Mutations in a nanobody directed at a phosphopantetheine-binding protein

Target, a phosphopantetheine-binding protein from Xanthomonadaceae: MSEDIGTIINSFIANYAGVPAESLADPDVRLDSLNIDSLGVVELLFDIEEKYAVHIDDPLQLKDLTLQELHAMVAELIERKAAEIPPAETIASAVSAGTAPAQV

Starting nanobody, numbered sequentially along the chain: QVKLEESGGGLVQAGGSLRLSCAASGRTFSISIMGWFRQTPGKERELVAAIKISTGRTHYADSVKGRFTISRDNAKSTVYLQMNSLKPEDTAVYYCAALLRYTYEKYWGPGTQVTVSS

A model of the two together, with the target as the first chain:
């Protein structure tokens, strides 16, 4: 089994906050209570976005979430993406390639 | 090591526009994200906008959405902040910042003053 998402997210957070991952054991800690500035929060959430191929619409608005809420939000985005994407995306790409617009 | 240098600050009337530039030099390939912060006296620095260098993914503070645009020119290792519809509340020292990949080191420019007169 892969590492659970909460553990992976907490490892990213620990790196940006400069703390050991063990200090993030309390799920009620808020992201904005950690020693991470706003640029670090945005990049942290972009790293998560890229890791899981999800979209996080407004990363900085999430800084007041607890760790538990952040984990749950990311897990939901991952589940939603897994439900939507591979067959329709593959078909749409094949159709677009076959009907590509005039070469300009 | 990375050095950041802002330019383009100044005095502008409310409703006007200004474009800030931040040129990065040194080990610029190590930069993962750059952003603009602003600070008024007695307050903490506030993130205004950020751009991920590799993808162009952007973020804006709510207070500037629709008025400010961050962009990059990777060939020049420069990011820009186009500030439109300026308000007196936008008056601040604006700082460029960069965060490095893997080391999480952050670098700051010296800052540039933006003053919006009413």
């Amino acid at each position: 089994m892969s590492e659970d998402i909460g553990t992976i997210i907490n490892s990213f957070i620990a790196n940006y906050a400069g703390v050991p991952a063990e200090s993030l054991a309390d799920p009620d800690v808020r992201l904005d209570s950690l020693n991470i500035d706003s640029l670090g929060v945005v990049e942290l959430l972009f790293d998560i976005e890229e890791k899981y191929a999800v979209h996080i619409d407004d990363p900085l608005q999430l800084k007041d979430l607890t760790l538990q809420e952040l984990h749950a939000m990311v897990a939901e985005l991952i589940e939603r993406k897994a439900a939507e994407i591979p067959p329709a995306e593959t078909i749409a790409s094949a159709v677009s390639a076959g009907t590509a617009p005039a070469q300009v | 090591q990375v050095k950041l240098e802002e330019s383009g600050g100044g005095l502008v009337q409310a409703g006007g526009s200004l474009r800030l530039s931040c040129a990065a030099s040194g080990r610029t390939f190590s930069i993962s994200i750059m952003g603009w912060f602003r600070q008024t006296p007695g307050k903490e620095r506030e993130l205004v906008a950020a751009i991920k260098i590799s993808t162009g993914r952007t973020h804006y503070a709510d207070s500037v959405k629709g008025r400010f645009t961050i962009s990059r020119d990777n060939a020049k290792s420069t990011v820009y902040l186009q500030m439109n519809s300026l308000k007196p509340e936008d008056t601040a020292v604006y700082y460029c910042a960069a965060l490095l990949r893997y080391t999480y080191e952050k670098y700051w420019g010296p800052g540039t003053q933006v003053t919006v007169s009413s």

All structures, and all judgments of whether a mutation strengthened, weakened or preserved binding, were computed rather than measured.

1. The first variant combined p.Thr55Tyr in CDR2 with p.Tyr104Trp in CDR3. Thr55 had grazed target Glu50, while Tyr104 had rested against target Asn15 and Tyr16, hydrogen-bonding to Asn15. The variant's predicted binding paralleled that of the starting design, which remained the running best. Tyr55 hydrogen-bonded to target Glu49 and the Phe46 backbone; Trp104 reached target Glu43 but lost the Asn15 bond. Gains and losses may have cancelled.

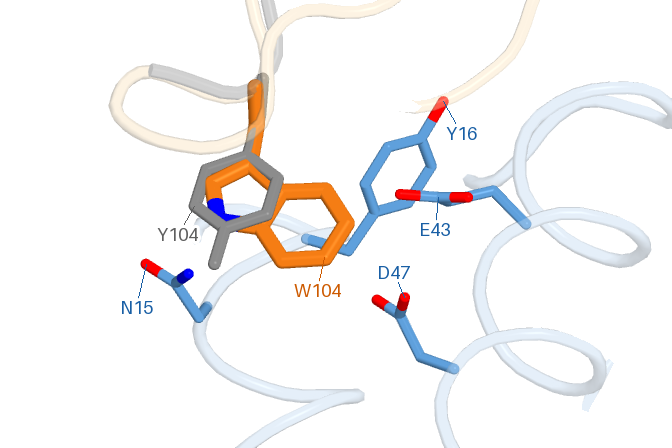
The p.Tyr104Trp site with target Asn15, Tyr16 and Glu43, showing the old side chain in gray, the new in orange and target residues in blue. Here and below, any dashes link polar atoms that lie close in one sampled model; some don't hold up in repeat predictions, and the text doesn't count them.

2. Next came p.Met34Glu in CDR1 and p.Lys106Tyr in CDR3. Met34 had brushed target Leu39, and Lys106 had formed a salt bridge with target Asp37. With both adopted, the target was predicted to be held more tightly, and this variant became the running best. Glu34 stayed marginal, whereas Tyr106 lay against target Asp37 and Leu39 and hydrogen-bonded to the Gly40 backbone. Ring packing plausibly outweighed the lost charge pair, although neither mutation was tested alone.

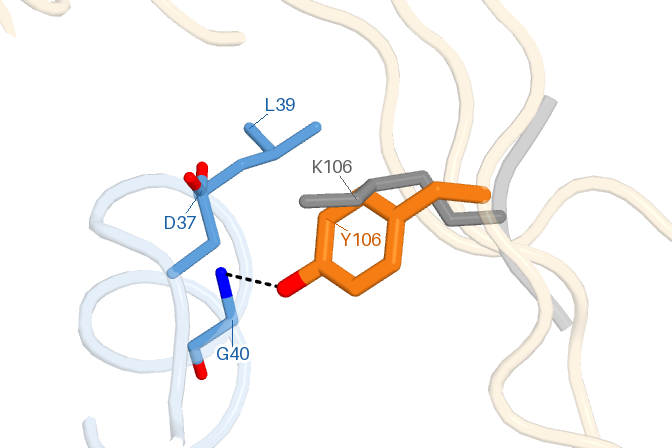
The p.Lys106Tyr site with target Asp37, Leu39 and Gly40.

3. The mutation p.Arg57Leu replaced a CDR2 residue that had packed against target Phe46, paired with Glu49 and hydrogen-bonded to the Ile56 backbone. Swapped into the running best, it severely impaired predicted binding and was discarded. Leu57 kept only the Phe46 contact, suggesting that a hydrocarbon could mimic arginine's stalk but not its charged, hydrogen-bonding tip.

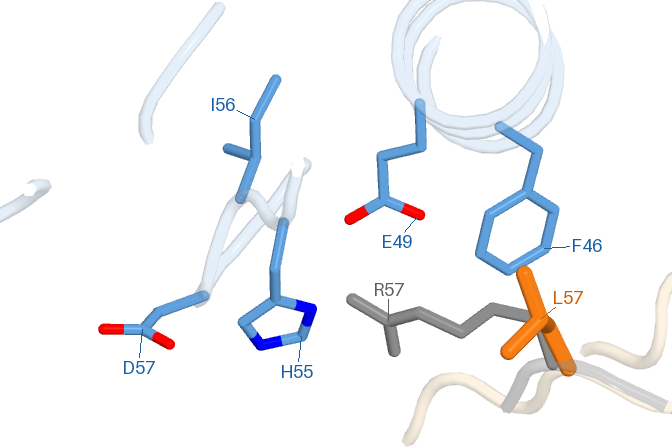
The p.Arg57Leu site with target Phe46, Glu49 and Ile56.

4. This variant carried p.His59Lys in CDR2 with p.Leu99Met and p.Tyr106Asn in CDR3. On the target, His59 had covered Val42, Phe46, Pro59 and Leu60; Leu99 had touched Tyr16 and Glu43; and Tyr106 had engaged Asp37, Leu39 and Gly40. Its modelled binding underperformed the running best, and it was dropped. Lys59 left target Pro59 and Leu60 for polar links to Glu49 and the Ile56 backbone, Met99 shifted to target Leu39 and Gly40, and Asn106 merely hydrogen-bonded to target Asp37. Lost packing was a likely cost, though no single mutation could be blamed.

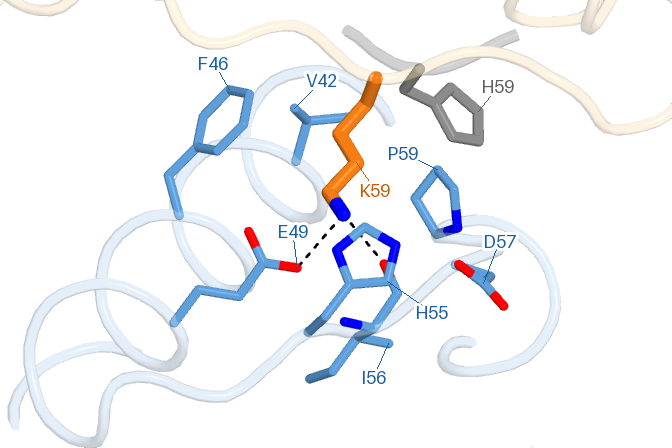
The p.His59Lys site with target Val42, Phe46, Glu49, Ile56 and Pro59.

5. The mutation p.Arg57Lys changed the residue that linked target Phe46, Glu49 and the Ile56 backbone. Were it adopted, the target was expected to be held more weakly, so arginine stayed. Lys57 preserved the packing and the salt bridge but missed the backbone bond, and framework Lys65 lost its pairing with target Asp58. Charge apparently recovered part of what leucine had lacked, while the full network needed arginine's broad guanidinium group.

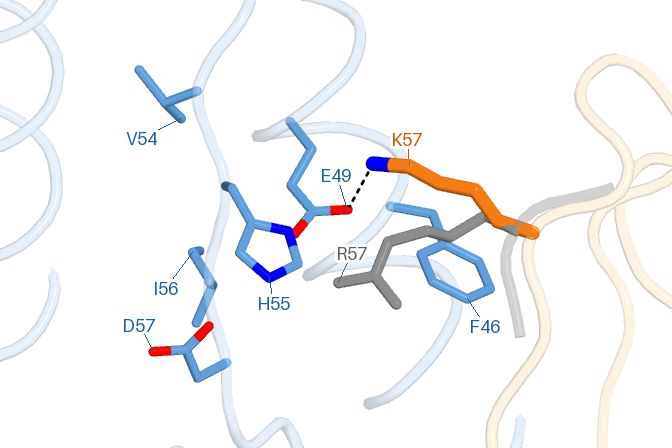
The p.Arg57Lys site with target Phe46, Glu49 and Ile56.

6. Here p.Ser32Glu in CDR1 accompanied p.Lys52Arg in CDR2. Ser32 had hydrogen-bonded to target Glu43, and Lys52 had lain against target Phe46 while pairing with Glu43 and Asp47. Together the mutations sharply impaired computed binding and were set aside. The nanobody shifted, Glu32 found no stable partner, and Arg52 paired with target Asp47 and Glu50 but not Glu43. Repulsion between Glu32 and target Glu43 was a plausible cause, though it was not isolated.

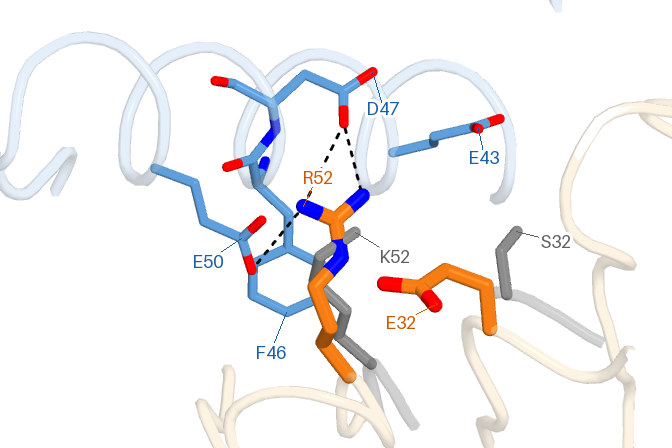
The p.Lys52Arg and p.Ser32Glu sites with target Glu43, Phe46, Asp47 and Glu50.

7. The mutation p.Ser32Asn put an amide in place of the hydroxyl bonded to target Glu43. This variant underperformed the running best in predicted binding and was not retained. Asn32 still hydrogen-bonded to Glu43, so the contacts did not explain the decline; the site may simply have suited a smaller side chain.

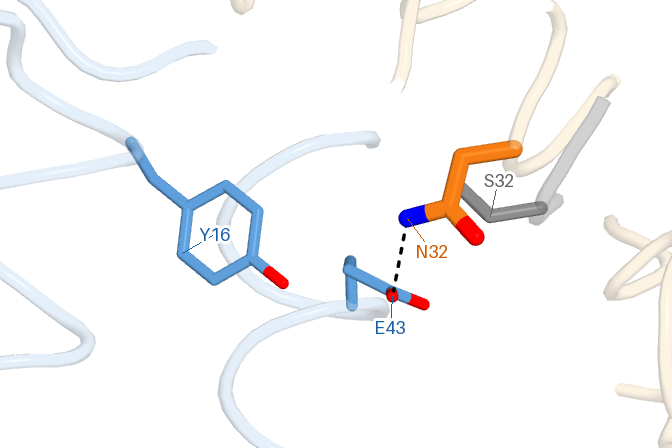
The p.Ser32Asn site with target Tyr16 and Glu43.

8. The next variant joined p.Ile33Val in CDR1 to p.Ala97Pro in CDR3. Ile33 had nestled against target Leu39, Glu43 and Phe46, while Ala97 had only skimmed Leu39. With both in place, the target was predicted to be held far more weakly, and neither was kept. Val33 retained the same partners and Pro97 met target Leu39, but binder Arg57 lost its backbone bond. Valine may have filled the space less well, or proline may have strained the base of the loop.

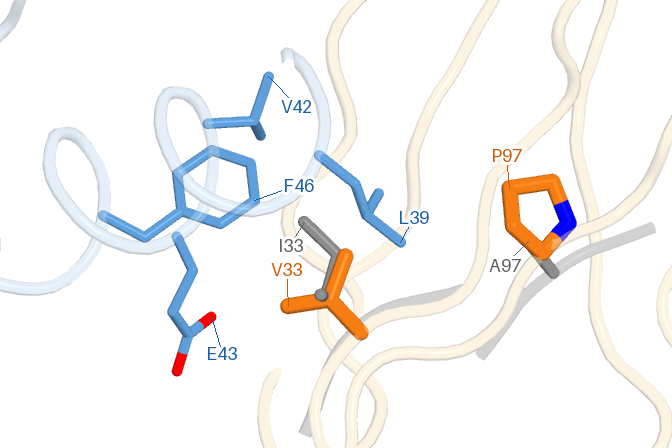
The p.Ile33Val and p.Ala97Pro sites with target Leu39, Val42, Glu43 and Phe46.

9. The mutations p.Lys52Asn and p.Arg57Ile replaced the CDR2 residues that flanked target Phe46 and paired, between them, with Glu43, Asp47 and Glu49. Introduced into the running best, they greatly impaired predicted binding and were rejected. No reliable bound arrangement emerged, so new contacts could not be assigned. Removing both positive charges probably deprived the nanobody of its anchorage on this acidic helix.

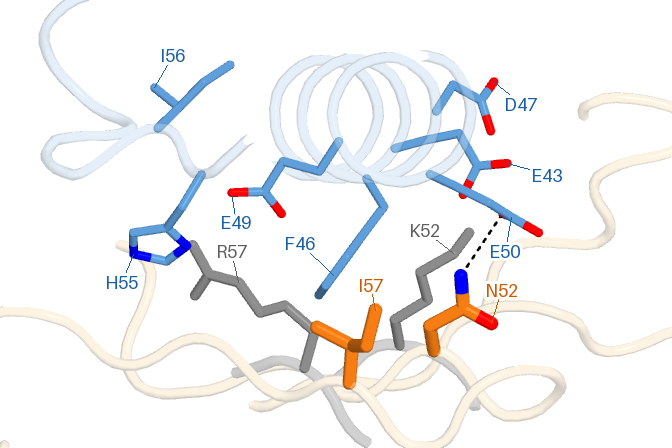
The p.Lys52Asn and p.Arg57Ile sites with target Glu43, Phe46, Asp47 and Glu49.

10. The mutation p.Ser54Ile altered a CDR2 residue at the fringe of target Glu50. The variant's computed binding fell below that of the running best, and serine remained. Ile54 made no lasting contact, while binder Arg57 lost its backbone bond and His59 let go of target Leu60. A branched hydrocarbon had little to offer a carboxylate and may have unsettled the loop.

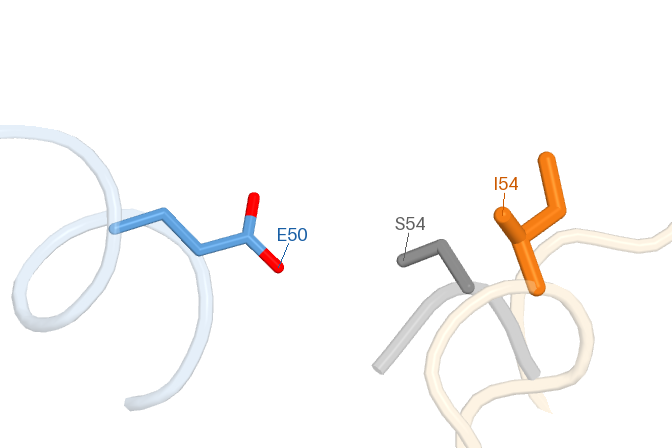
The p.Ser54Ile site with target Glu50.

11. This variant paired p.Ile33Tyr with p.His59Tyr. Ile33 had contacted target Leu39, Glu43 and Phe46, and His59 target Val42, Phe46, Pro59 and Leu60. Should both be adopted, the model indicated, the target would be held much more weakly; they were left out. The complex could not be modelled with confidence. One or both tyrosines may have been too bulky for the middle of the interface.

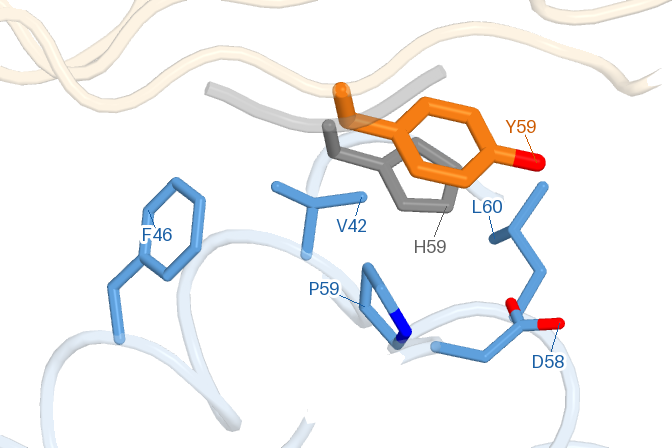
The p.His59Tyr site with target Val42, Phe46, Pro59 and Leu60.

12. The CDR2 mutations p.Ser54Arg, p.Thr58Ser and p.His59Val came together. Ser54 and Thr58 had lightly touched target Glu50 and Phe46, respectively, while His59 had occupied the nonpolar patch around target Val42. Swapped in, they boosted predicted binding and gave a new running best. Arg54 formed a salt bridge with target Glu50, Ser58 had no persistent contact, and Val59 sat against target Val42, Phe46 and Pro59. Binder Ile33 also reached Val42. Both the added charge pair and a compact hydrophobic residue suited their surroundings, but their contributions could not be separated.

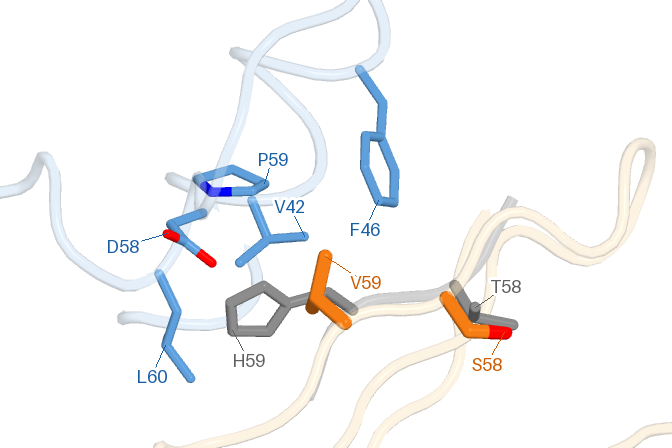
The p.His59Val and p.Thr58Ser sites with target Val42, Phe46, Pro59 and Leu60.

13. The mutation p.Lys52Arg was then tried alone. In this background, Lys52 had rested on target Phe46 and paired with Glu43, Asp47 and Glu50. The variant outperformed the running best in predicted binding and replaced it. Arg52 kept the same partners, so the gain probably lay in geometry, with a guanidinium group spanning clustered carboxylates better than an amine. This cast further suspicion on Glu32 in variant 6, although the backgrounds differed.

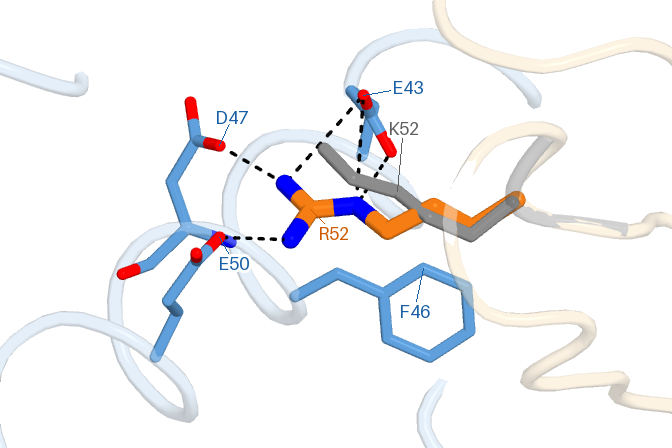
The p.Lys52Arg site with target Glu43, Phe46, Asp47 and Glu50.

14. In CDR3, p.Ala97Gly, p.Leu99Arg and p.Tyr104Ile were combined. Ala97 had grazed target Leu39, Leu99 had leaned on target Tyr16 and Glu43, and Tyr104 had covered target Asn15 and Tyr16. With these adopted, the target was expected to be held more weakly, and none was carried forward. Arg99 paired with target Asp37 and hydrogen-bonded to the Tyr16 backbone, but Gly97 and Ile104 made only glancing contact. Loss of aromatic packing at position 104 may have contributed.

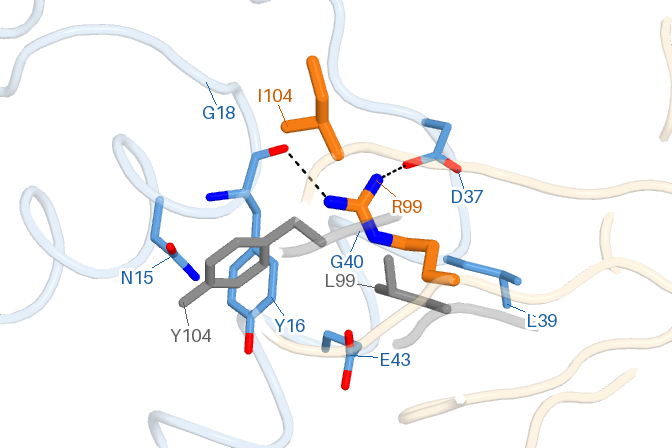
The p.Leu99Arg and p.Tyr104Ile sites with target Asn15, Tyr16, Asp37, Leu39 and Gly40.

15. The mutation p.Ile33Leu exchanged isomers at a residue seated among target Leu39, Val42, Glu43 and Phe46. Placed in the running best, it impaired modelled binding, so isoleucine was retained. Leu33 touched the same residues, leaving no clear explanation in the contacts. The site may have been sensitive to where the side chain branched.

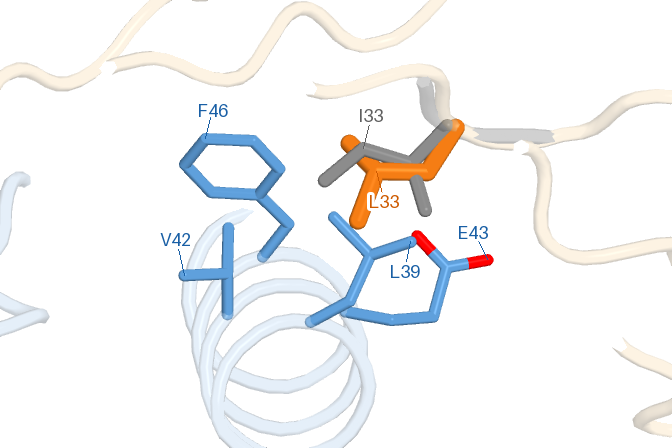
The p.Ile33Leu site with target Leu39, Val42, Glu43 and Phe46.

16. The mutation p.Leu99Arg was tested by itself, replacing the leucine that lay against target Tyr16 and Glu43. The variant's predicted binding underperformed the running best, and leucine stayed. Arg99 left Tyr16 and formed a salt bridge with Glu43, while binder Arg52 lost its own bridge to that residue and Tyr106 its bond to target Gly40. The new charge seemed to displace existing interactions rather than add to them.

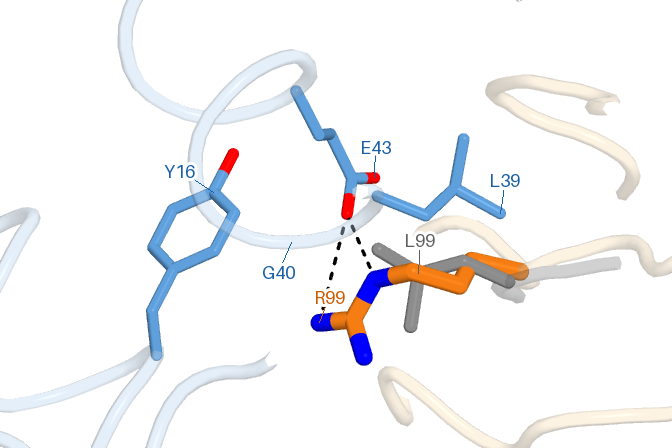
The p.Leu99Arg site with target Tyr16, Leu39, Gly40 and Glu43.

17. The mutation p.Ala97Gln lengthened a side chain that had scarcely reached target Leu39. Were it adopted, the target was predicted to be held about equally tightly, so the running best stood. Gln97 packed against Leu39 and hydrogen-bonded to target Asp37, but binder Phe37 lost contact with Asp37 and Tyr106 lost its bond to the target's Gly40 backbone. The exchange appeared roughly even.

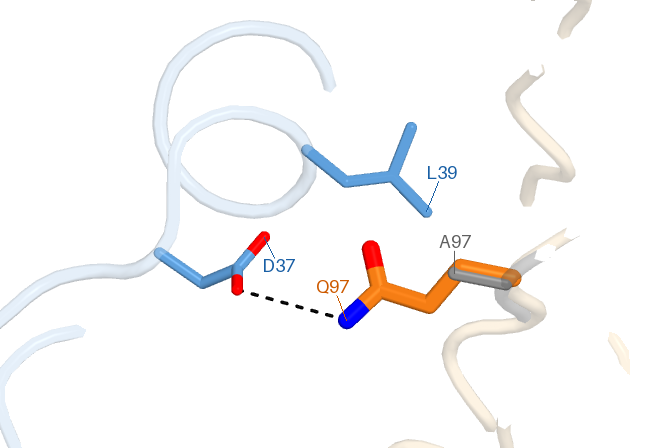
The p.Ala97Gln site with target Asp37 and Leu39.

The best design overall was variant 13, which carried p.Met34Glu, p.Lys52Arg, p.Ser54Arg, p.Thr58Ser, p.His59Val and p.Lys106Tyr. Its interface was modelled with confidence, and its predicted binding far exceeded that of the starting nanobody.

Final sequence: QVKLEESGGGLVQAGGSLRLSCAASGRTFSISIEGWFRQTPGKERELVAAIRIRTGRSVYADSVKGRFTISRDNAKSTVYLQMNSLKPEDTAVYYCAALLRYTYEYYWGPGTQVTVSS

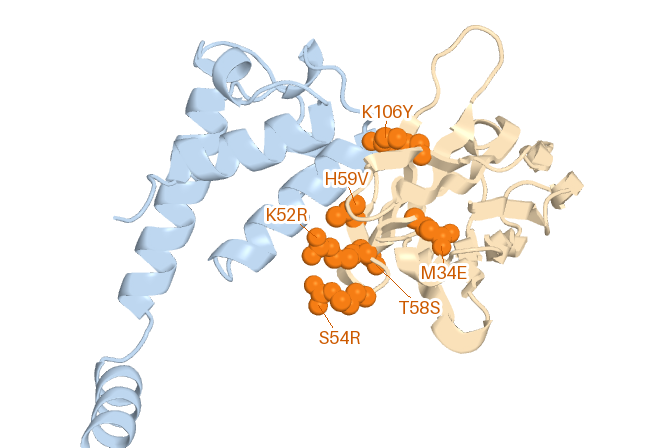
The whole final complex, with the target in pale blue, the binder in pale orange and side chains that differ from the start as orange spheres.

Against this target, the predictions favored a snug nonpolar center bordered by positive charge. Binder Ile33 and Val59, with framework Phe37 and Leu47, covered the patch formed by target Leu39, Val42, Phe46, Pro59 and Leu60. Arginines at binder positions 52, 54 and 57 met target Glu43, Asp47, Glu49 and Glu50, and arginine surpassed lysine at both 52 and 57. The best model also had a small hydrogen-bonding serine at 32, leucine at 99 and an aromatic ring at 104 against target Tyr16, and tyrosine at 106 beside target Asp37 and Gly40.

The predictions disfavored removing the CDR2 charges, reshaping Ile33, enlarging Ser32 and placing a hydrocarbon at 54. On evidence from combined mutations only, they also argued against an acid at 32, bulky rings at 33 and 59, and proline at 97. Even on this acidic surface, extra positive charge was not favored everywhere: arginine at 99, competing for a carboxylate already engaged, weakened predicted binding.